# Editing a minibinder against ribosomal protein bL25

The target is bL25, a large ribosomal subunit protein from Crocinitomicaceae. Its site combines strands and loops, with lysines and arginines flanking a proline and tyrosine, and aspartates nearby.

Target sequence: MKKAQLSGSLRKNVGKKDSSSLRREGRVPCVLYGSGEQVHFSVRAVDIHKIIFSPDVYRIELDIEGKKVMSIIQDKQMHPVRDTAVHIDFLELNDQKDVKVNLPIRTKGSSIGVMNGGKLRQPYRMLKVVGLPNDIPEEIMVDISLLKIGDSIRVSELDLQAIKIDAPENAVVIAVKTARNIIEEVELEEESGEEGGEETKDESSSEESAEKSEEKGAEGN

Starting binder: GIKEMIEKLFELMNGEWKEQKKMIEEALEDGDKEDLIEILNSLIHQANEYEYGIKREAEKILKELRR

Folding the sequences together gives this model.
Amino acid sequence: MKKAQLSGSLRKNVGKKDSSSLRREGRVPCVLYGSGEQVHFSVRAVDIHKIIFSPDVYRIELDIEGKKVMSIIQDKQMHPVRDTAVHIDFLELNDQKDVKVNLPIRTKGSSIGVMNGGKLRQPYRMLKVVGLPNDIPEEIMVDISLLKIGDSIRVSELDLQAIKIDAPENAVVIAVKTARNIIEEVELEEESGEEGGEETKDESSSEESAEKSEEKGAEGN
Amino acid sequence: GIKEMIEKLFELMNGEWKEQKKMIEEALEDGDKEDLIEILNSLIHQANEYEYGIKREAEKILKELRR
Repeated sequence: MKKAQLSGSLRKNVGKKDSSSLRREGRVPCVLYGSGEQVHFSVRAVDIHKIIFSPDVYRIELDIEGKKVMSIIQDKQMHPVRDTAVHIDFLELNDQKDVKVNLPIRTKGSSIGVMNGGKLRQPYRMLKVVGLPNDIPEEIMVDISLLKIGDSIRVSELDLQAIKIDAPENAVVIAVKTARNIIEEVELEEESGEEGGEETKDESSSEESAEKSEEKGAEGN
Repeated sequence: GIKEMIEKLFELMNGEWKEQKKMIEEALEDGDKEDLIEILNSLIHQANEYEYGIKREAEKILKELRR
């Protein structure tokens, strides 16, 4: 995990009116837990937005009026319309206790399926993992080089050391889908469905062997 | 129908879900039901406690897709 630092101020009054006042002042109300006591504090919105809008996961050293604590963002409440934080939950880190962390998923390589006109889908922008703070990597790297159109990578196929993924094993992480074009809905209905292959309807008639024959007219039989 | 339910879901999704909104729109345009189901399941698994509305509305859409 990457490191960041945040300065915070203790909140003496905790309530809806105080929270609204803090937000008008450009601050975000927060809570820190994990050591038995809840600590209510606030941070500057400009400082926390740099962390929460980053694609990376951070280990955060909170400095709350002189008290320094290593933490992570456990949950955040975002404004439903604006891209602003409303409230953030911090969890104090303990090197001996598992934590749940959302890790960004990044791809390695160029998919064969995408090169052949397929569409890359990544339903998960992050995956939640469980492990000790020191075992959690910065990202989940997935090699997509061998993915063909119709292939997918599921959670069970991810090779992660010392950490568990908190998602169903059959959940699709990355897939290469057939790129449908707009003429599918019309042409398939009009032509009874025996022509108009999906990847070839712009250029040729066959699906997986299209590039070999139609271009050259080599069917001279 | 489904499009109205998705509009309701989108009202709950802020800017950090921008790519998921785009993927849902594309799956609808393509008529790719399997793709839509995979995306909706991913929203349910990714939503935090402050985003329970996203989870609830995505589950409703999944139930309708199974009819």

All structures and binding effects here come from a prediction model, not from experiments. Each design edits the template, the best binder so far. The binder has 67 residues, so every higher residue number belongs to the target.

## Design 1

What does E26D/E38D/E49Q do? Binder E26 (helix 2) pairs with target K119 and R121, E38 (helix 3) pairs with K177, and loop residue E49 sits near the similarly charged D75 and D89.

Prediction: The edits are tolerated, but the template stays. Q49 hydrogen-bonds to both aspartates, while the shorter D26 and D38 lose K119 and K177. Relieved repulsion may offset the lost salt bridges.

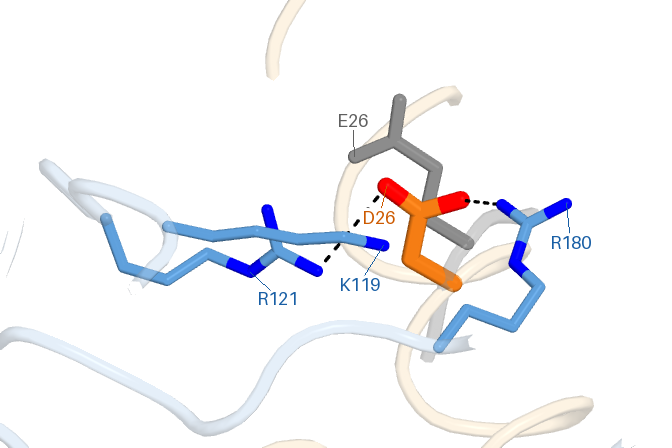
E26D beside K119, R121 and R180, with the old side chain gray, the new orange and the target blue. In every panel, a dashed line is a polar contact in that particular model; only those that persist from model to model count as bonds in the text.

## Design 2

How does E38Q/H45Y fare? In helix 3, E38 contacts target V172 and K177, while H45 hydrogen-bonds to Y124 and touches P168.

Prediction: Predicted affinity increases, and this becomes the template. In a shifted pose, Y45 lies against Y124, L127, K128 and D166 through P168, hydrogen-bonding to the K128 and D166 backbones. Q38 loses the K177 salt bridge. The larger ring probably drives the gain, though neither edit is tested alone.

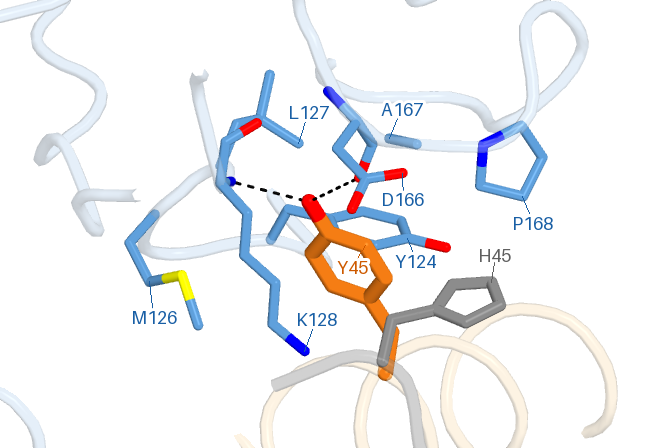
H45Y with target Y124, K128 and D166.

## Design 3

What follows from E26Y/E49K/Y50F? E26 pairs with target K119 and R121, and E49 touches D75. Loop residue Y50 rests on D75 through Q77 and hydrogen-bonds to H87 and D89.

Prediction: The set is predicted to be severely damaging. No reliable pose emerges, so contacts cannot identify the cause.

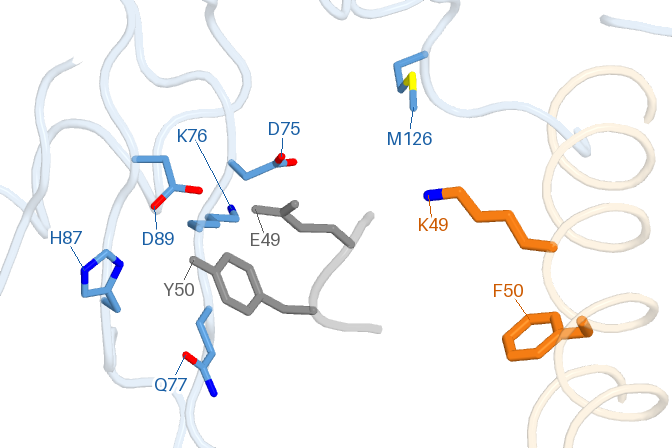
Y50F and E49K, overlaid on the earlier pose, near target D75, H87 and D89.

## Design 4

What is the effect of W17H/E26I/E29L? Loop residue W17 touches target R125. In helix 2, E26 pairs with K119 and R121, and E29 with R180.

Prediction: Predicted affinity decreases. The binder shifts, H17 and L29 have no lasting contacts, and I26 only grazes its former partners. Nonpolar side chains probably suit this positive patch poorly.

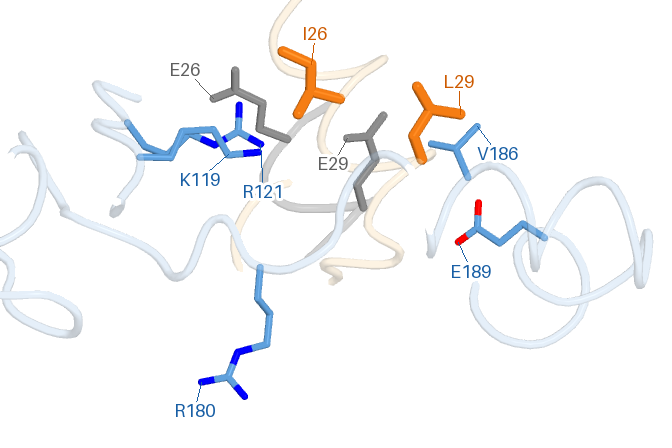
E29L and E26I near target K119, R121 and R180.

## Design 5

How does E19D/S42A/N48S compare? E19 (helix 2) has no steady partner. S42 (helix 3) sits on target P123 and Y124, hydrogen-bonding to the P123 backbone, and loop residue N48 bonds to the K76 backbone.

Prediction: This design is superior by the score and becomes the template. D19 forms a salt bridge with R125, and A42 keeps the packing without the hydrogen bond. S48 loosens its contact, and binder E49 no longer crowds D75 and D89. Better charge matching or alanine's nonpolar fit could explain the gain.

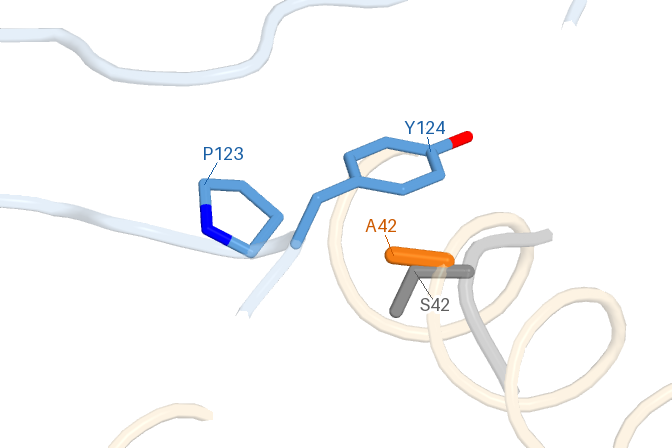
S42A against target P123 and Y124.

## Design 6

What does D35E/Y45F/Q46L do in helix 3? D35 pairs with target R121. Y45 hydrogen-bonds to the backbone at K128 and D166, and Q46 does so at P123 and R125.

Prediction: The edits are predicted to impair binding greatly. The pose moves, and E35 adds a K177 salt bridge. F45 and L46 still touch the target but lose those hydrogen bonds, suggesting that their missing polar tips matter.

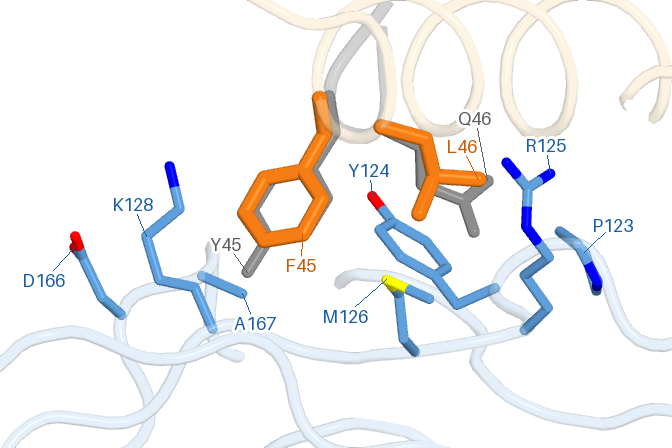
Y45F and Q46L with target P123, R125, K128 and D166.

## Design 7

What happens with E26P/E29Q in helix 2? E26 pairs with target R121, and E29 has a backbone hydrogen bond with R180.

Prediction: The design is inferior by the score. P26 only brushes R121, and Q29 has no stable contact. Lost negative charge is a likely cause, and proline may also distort the helix.

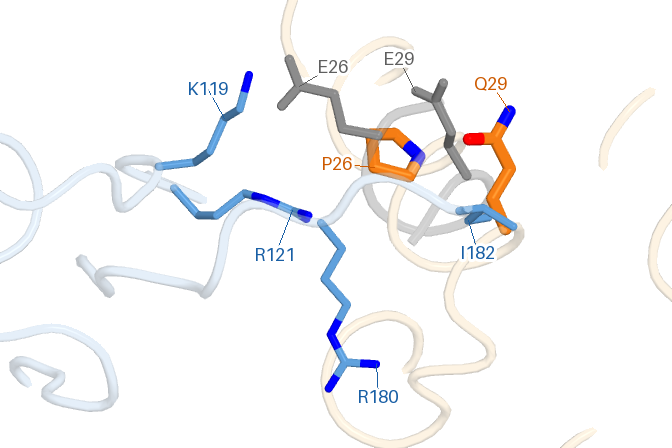
E29Q and E26P near target R121 and R180.

## Design 8

How does E16K/D30E/Y45E fare? Loop residue E16 grazes target K76 and M78, D30 (helix 2) pairs with K119, and Y45 lies among Y124, K128 and D166.

Prediction: Modelled affinity decreases. K16 finds no steady partner, and E30 switches to R121. E45 touches only Y124 and P168, so losing tyrosine's broad packing and hydrogen bonds is a plausible cause.

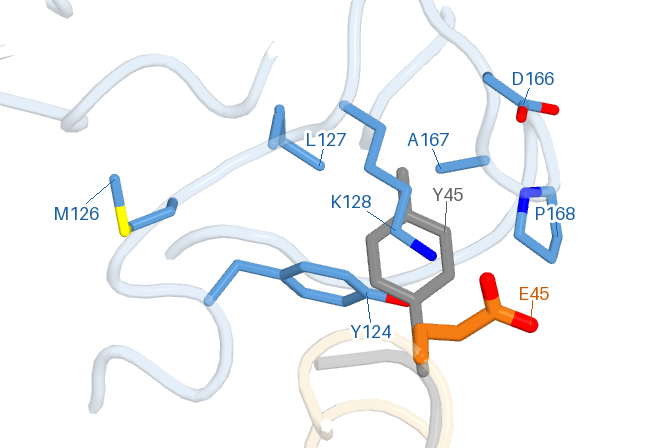
Y45E with target Y124, K128, D166 and P168.

## Design 9

What comes of A42K/E49L? A42 sits against target P123 and Y124, while E49 hardly reaches D75.

Prediction: Predicted affinity decreases sharply. There is no dependable pose to inspect, though lysine may be too long for alanine's space.

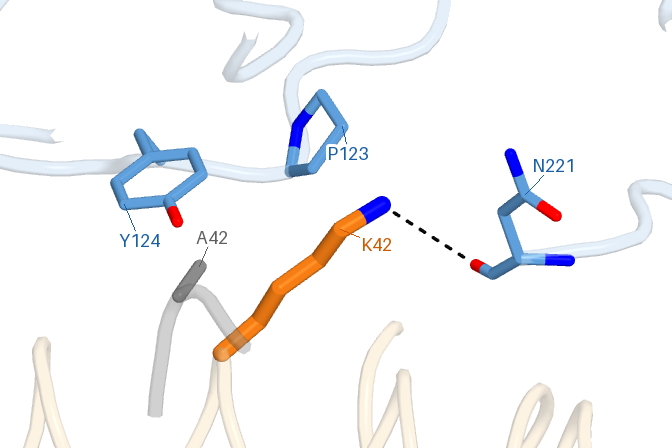
A42K beside target P123 and Y124.

## Design 10

What does S48T/Y50Q do to the binder's loop? S48 skims target D75 and K76, while Y50 covers D75 through Q77 and hydrogen-bonds to D89.

Prediction: The pair is predicted to be tolerated, and the template stays. T48 has no steady contact and Q50 only brushes K76 and M78, while binder W17 settles against R125. Either the ring contributes little or the new contact compensates.

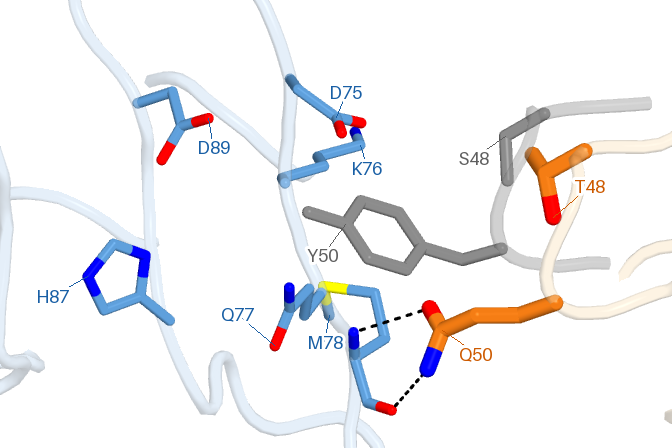
Y50Q and S48T near target D75, K76, M78 and D89.

## Design 11

What is the effect of D19T/A27K/I39A? D19 pairs with target R125. A27 (helix 2) lightly touches R121, and I39 (helix 3) grazes R121 and P123.

Prediction: The design is far inferior by the score, and its placement is uncertain. Losing the salt bridge, putting lysine near R121 or weakening the binder's own packing could each contribute.

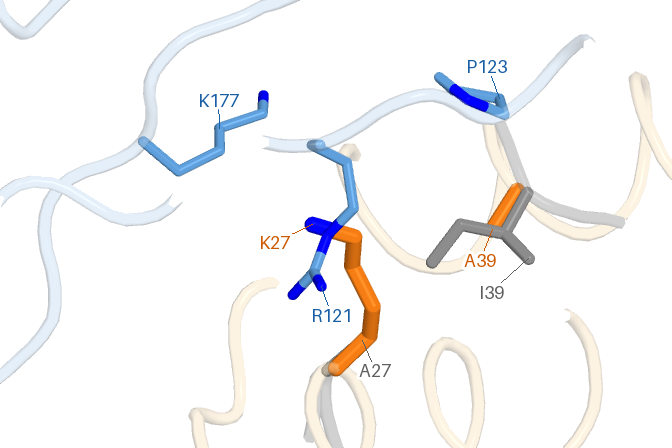
A27K and I39A, overlaid on the earlier pose, near target R121, P123 and K177.

## Design 12

How does D35H/Y45N compare? D35 pairs with target R121 and touches K177, while Y45 spans Y124, M126 through K128, D166 and A167.

Prediction: These edits are expected to impair binding. The pose shifts, H35 touches R121 without a salt bridge, and binder M23 leaves R121 through P123. N45 keeps hydrogen bonds to K128 and D166 but packs only against Y124, suggesting that polar contacts alone cannot replace the ring.

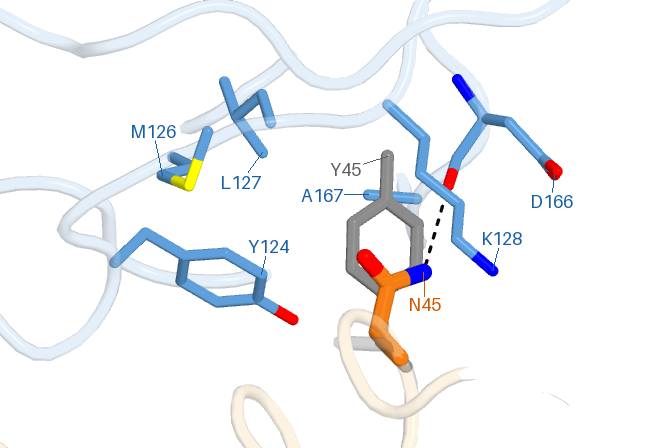
Y45N with target Y124, K128 and D166.

## Design 13

What happens with E26W/Q38W/Y50L? E26 pairs with target R121, Q38 rests on V172, and Y50 contacts D75 through Q77 and D89.

Prediction: The combination is predicted to be highly damaging. Without a trustworthy pose, lost charge and tryptophan's bulk remain only possible explanations.

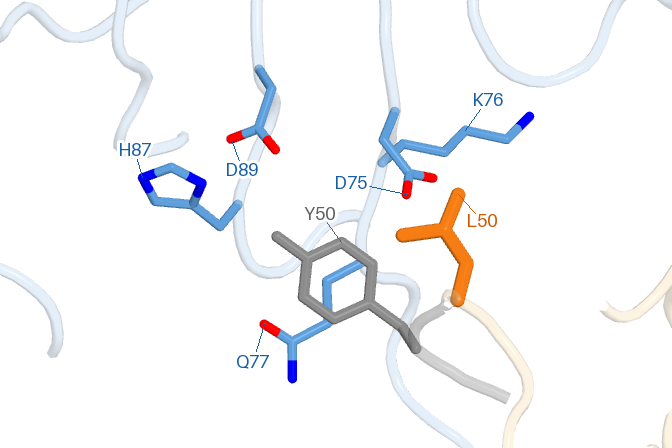
Y50L, overlaid on the earlier pose, near target D75, K76, Q77 and D89.

## Design 14

What follows from D35P/Y50F? D35 contacts target R121 and K177, and Y50 lies along D75 through Q77, bonding to D89.

Prediction: Computed affinity decreases greatly. The binder moves, F50 loses steady contact, and neither P35 nor E26 pairs with R121. Since design 10 tolerates losing Y50, the proline is the likelier cause, removing a charge and perhaps disturbing helix 3.

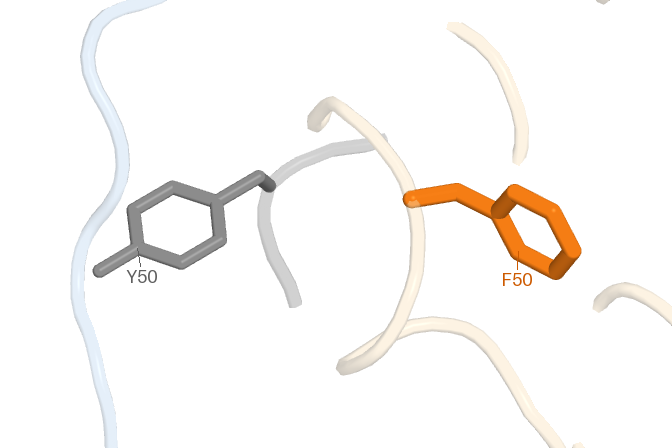
Y50F, with the old binder overlaid on the new pose and no target residue close enough to draw.

## Design 15

What does Q46Y/Y50R do? Q46 touches target Y124 and M126 and hydrogen-bonds to the P123 and R125 backbones. Y50 contacts D75 through Q77 and D89.

Prediction: The pair is inferior by the score. In a shifted pose, Y46 bonds to the R125 and M126 backbones but loses glutamine's packing, and R50 has no steady partner. Binder Y45 also loses some contact with M126 and K128, so a bulkier neighbour may unsettle it.

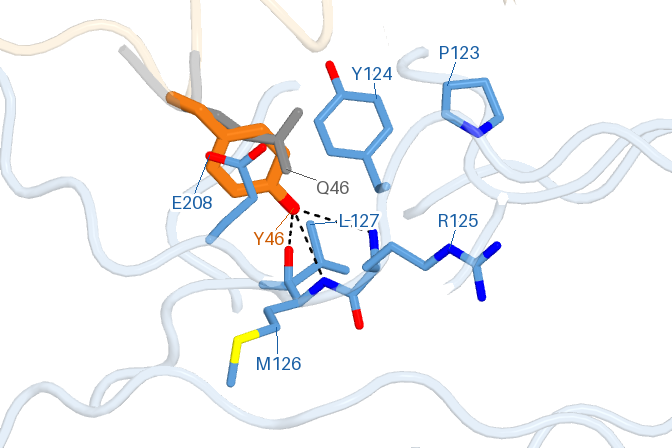
Q46Y near target P123 through L127, with the old binder overlaid on the new pose.

## What this target wants

The best overall is design 5. It carries E19D/E38Q/S42A/H45Y/N48S and is far superior to the start by the score.

Final binder: GIKEMIEKLFELMNGEWKDQKKMIEEALEDGDKEDLIQILNALIYQASEYEYGIKREAEKILKELRR

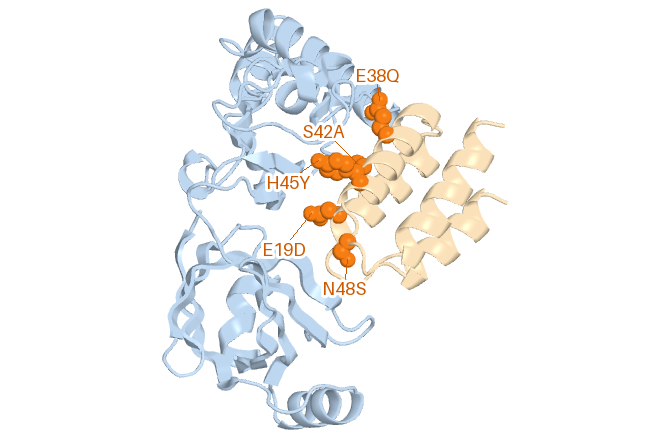
The final complex, with the target pale blue, the binder pale orange and the changed side chains as orange spheres.

The predictions favor a helix 3 that combines packing with hydrogen bonds to the target backbone: tyrosine at 45 reaching K128 and D166, glutamine at 46 along P123 through M126, and a small residue at 42. Binder M23 adds packing against R121 through P123.

They also favor acidic side chains facing the target's positive ones: D19 for R125, E26 and D35 for R121, and D30 for K119. Position 38 appears not to need a charge, and the loop at 48 through 50 accepts some neutral polar replacements.

They disfavor replacing Y45, putting proline at 26 or 35, placing lysine at 42, and removing the acids around R121. Every design combines edits, so these preferences for single positions remain inferences.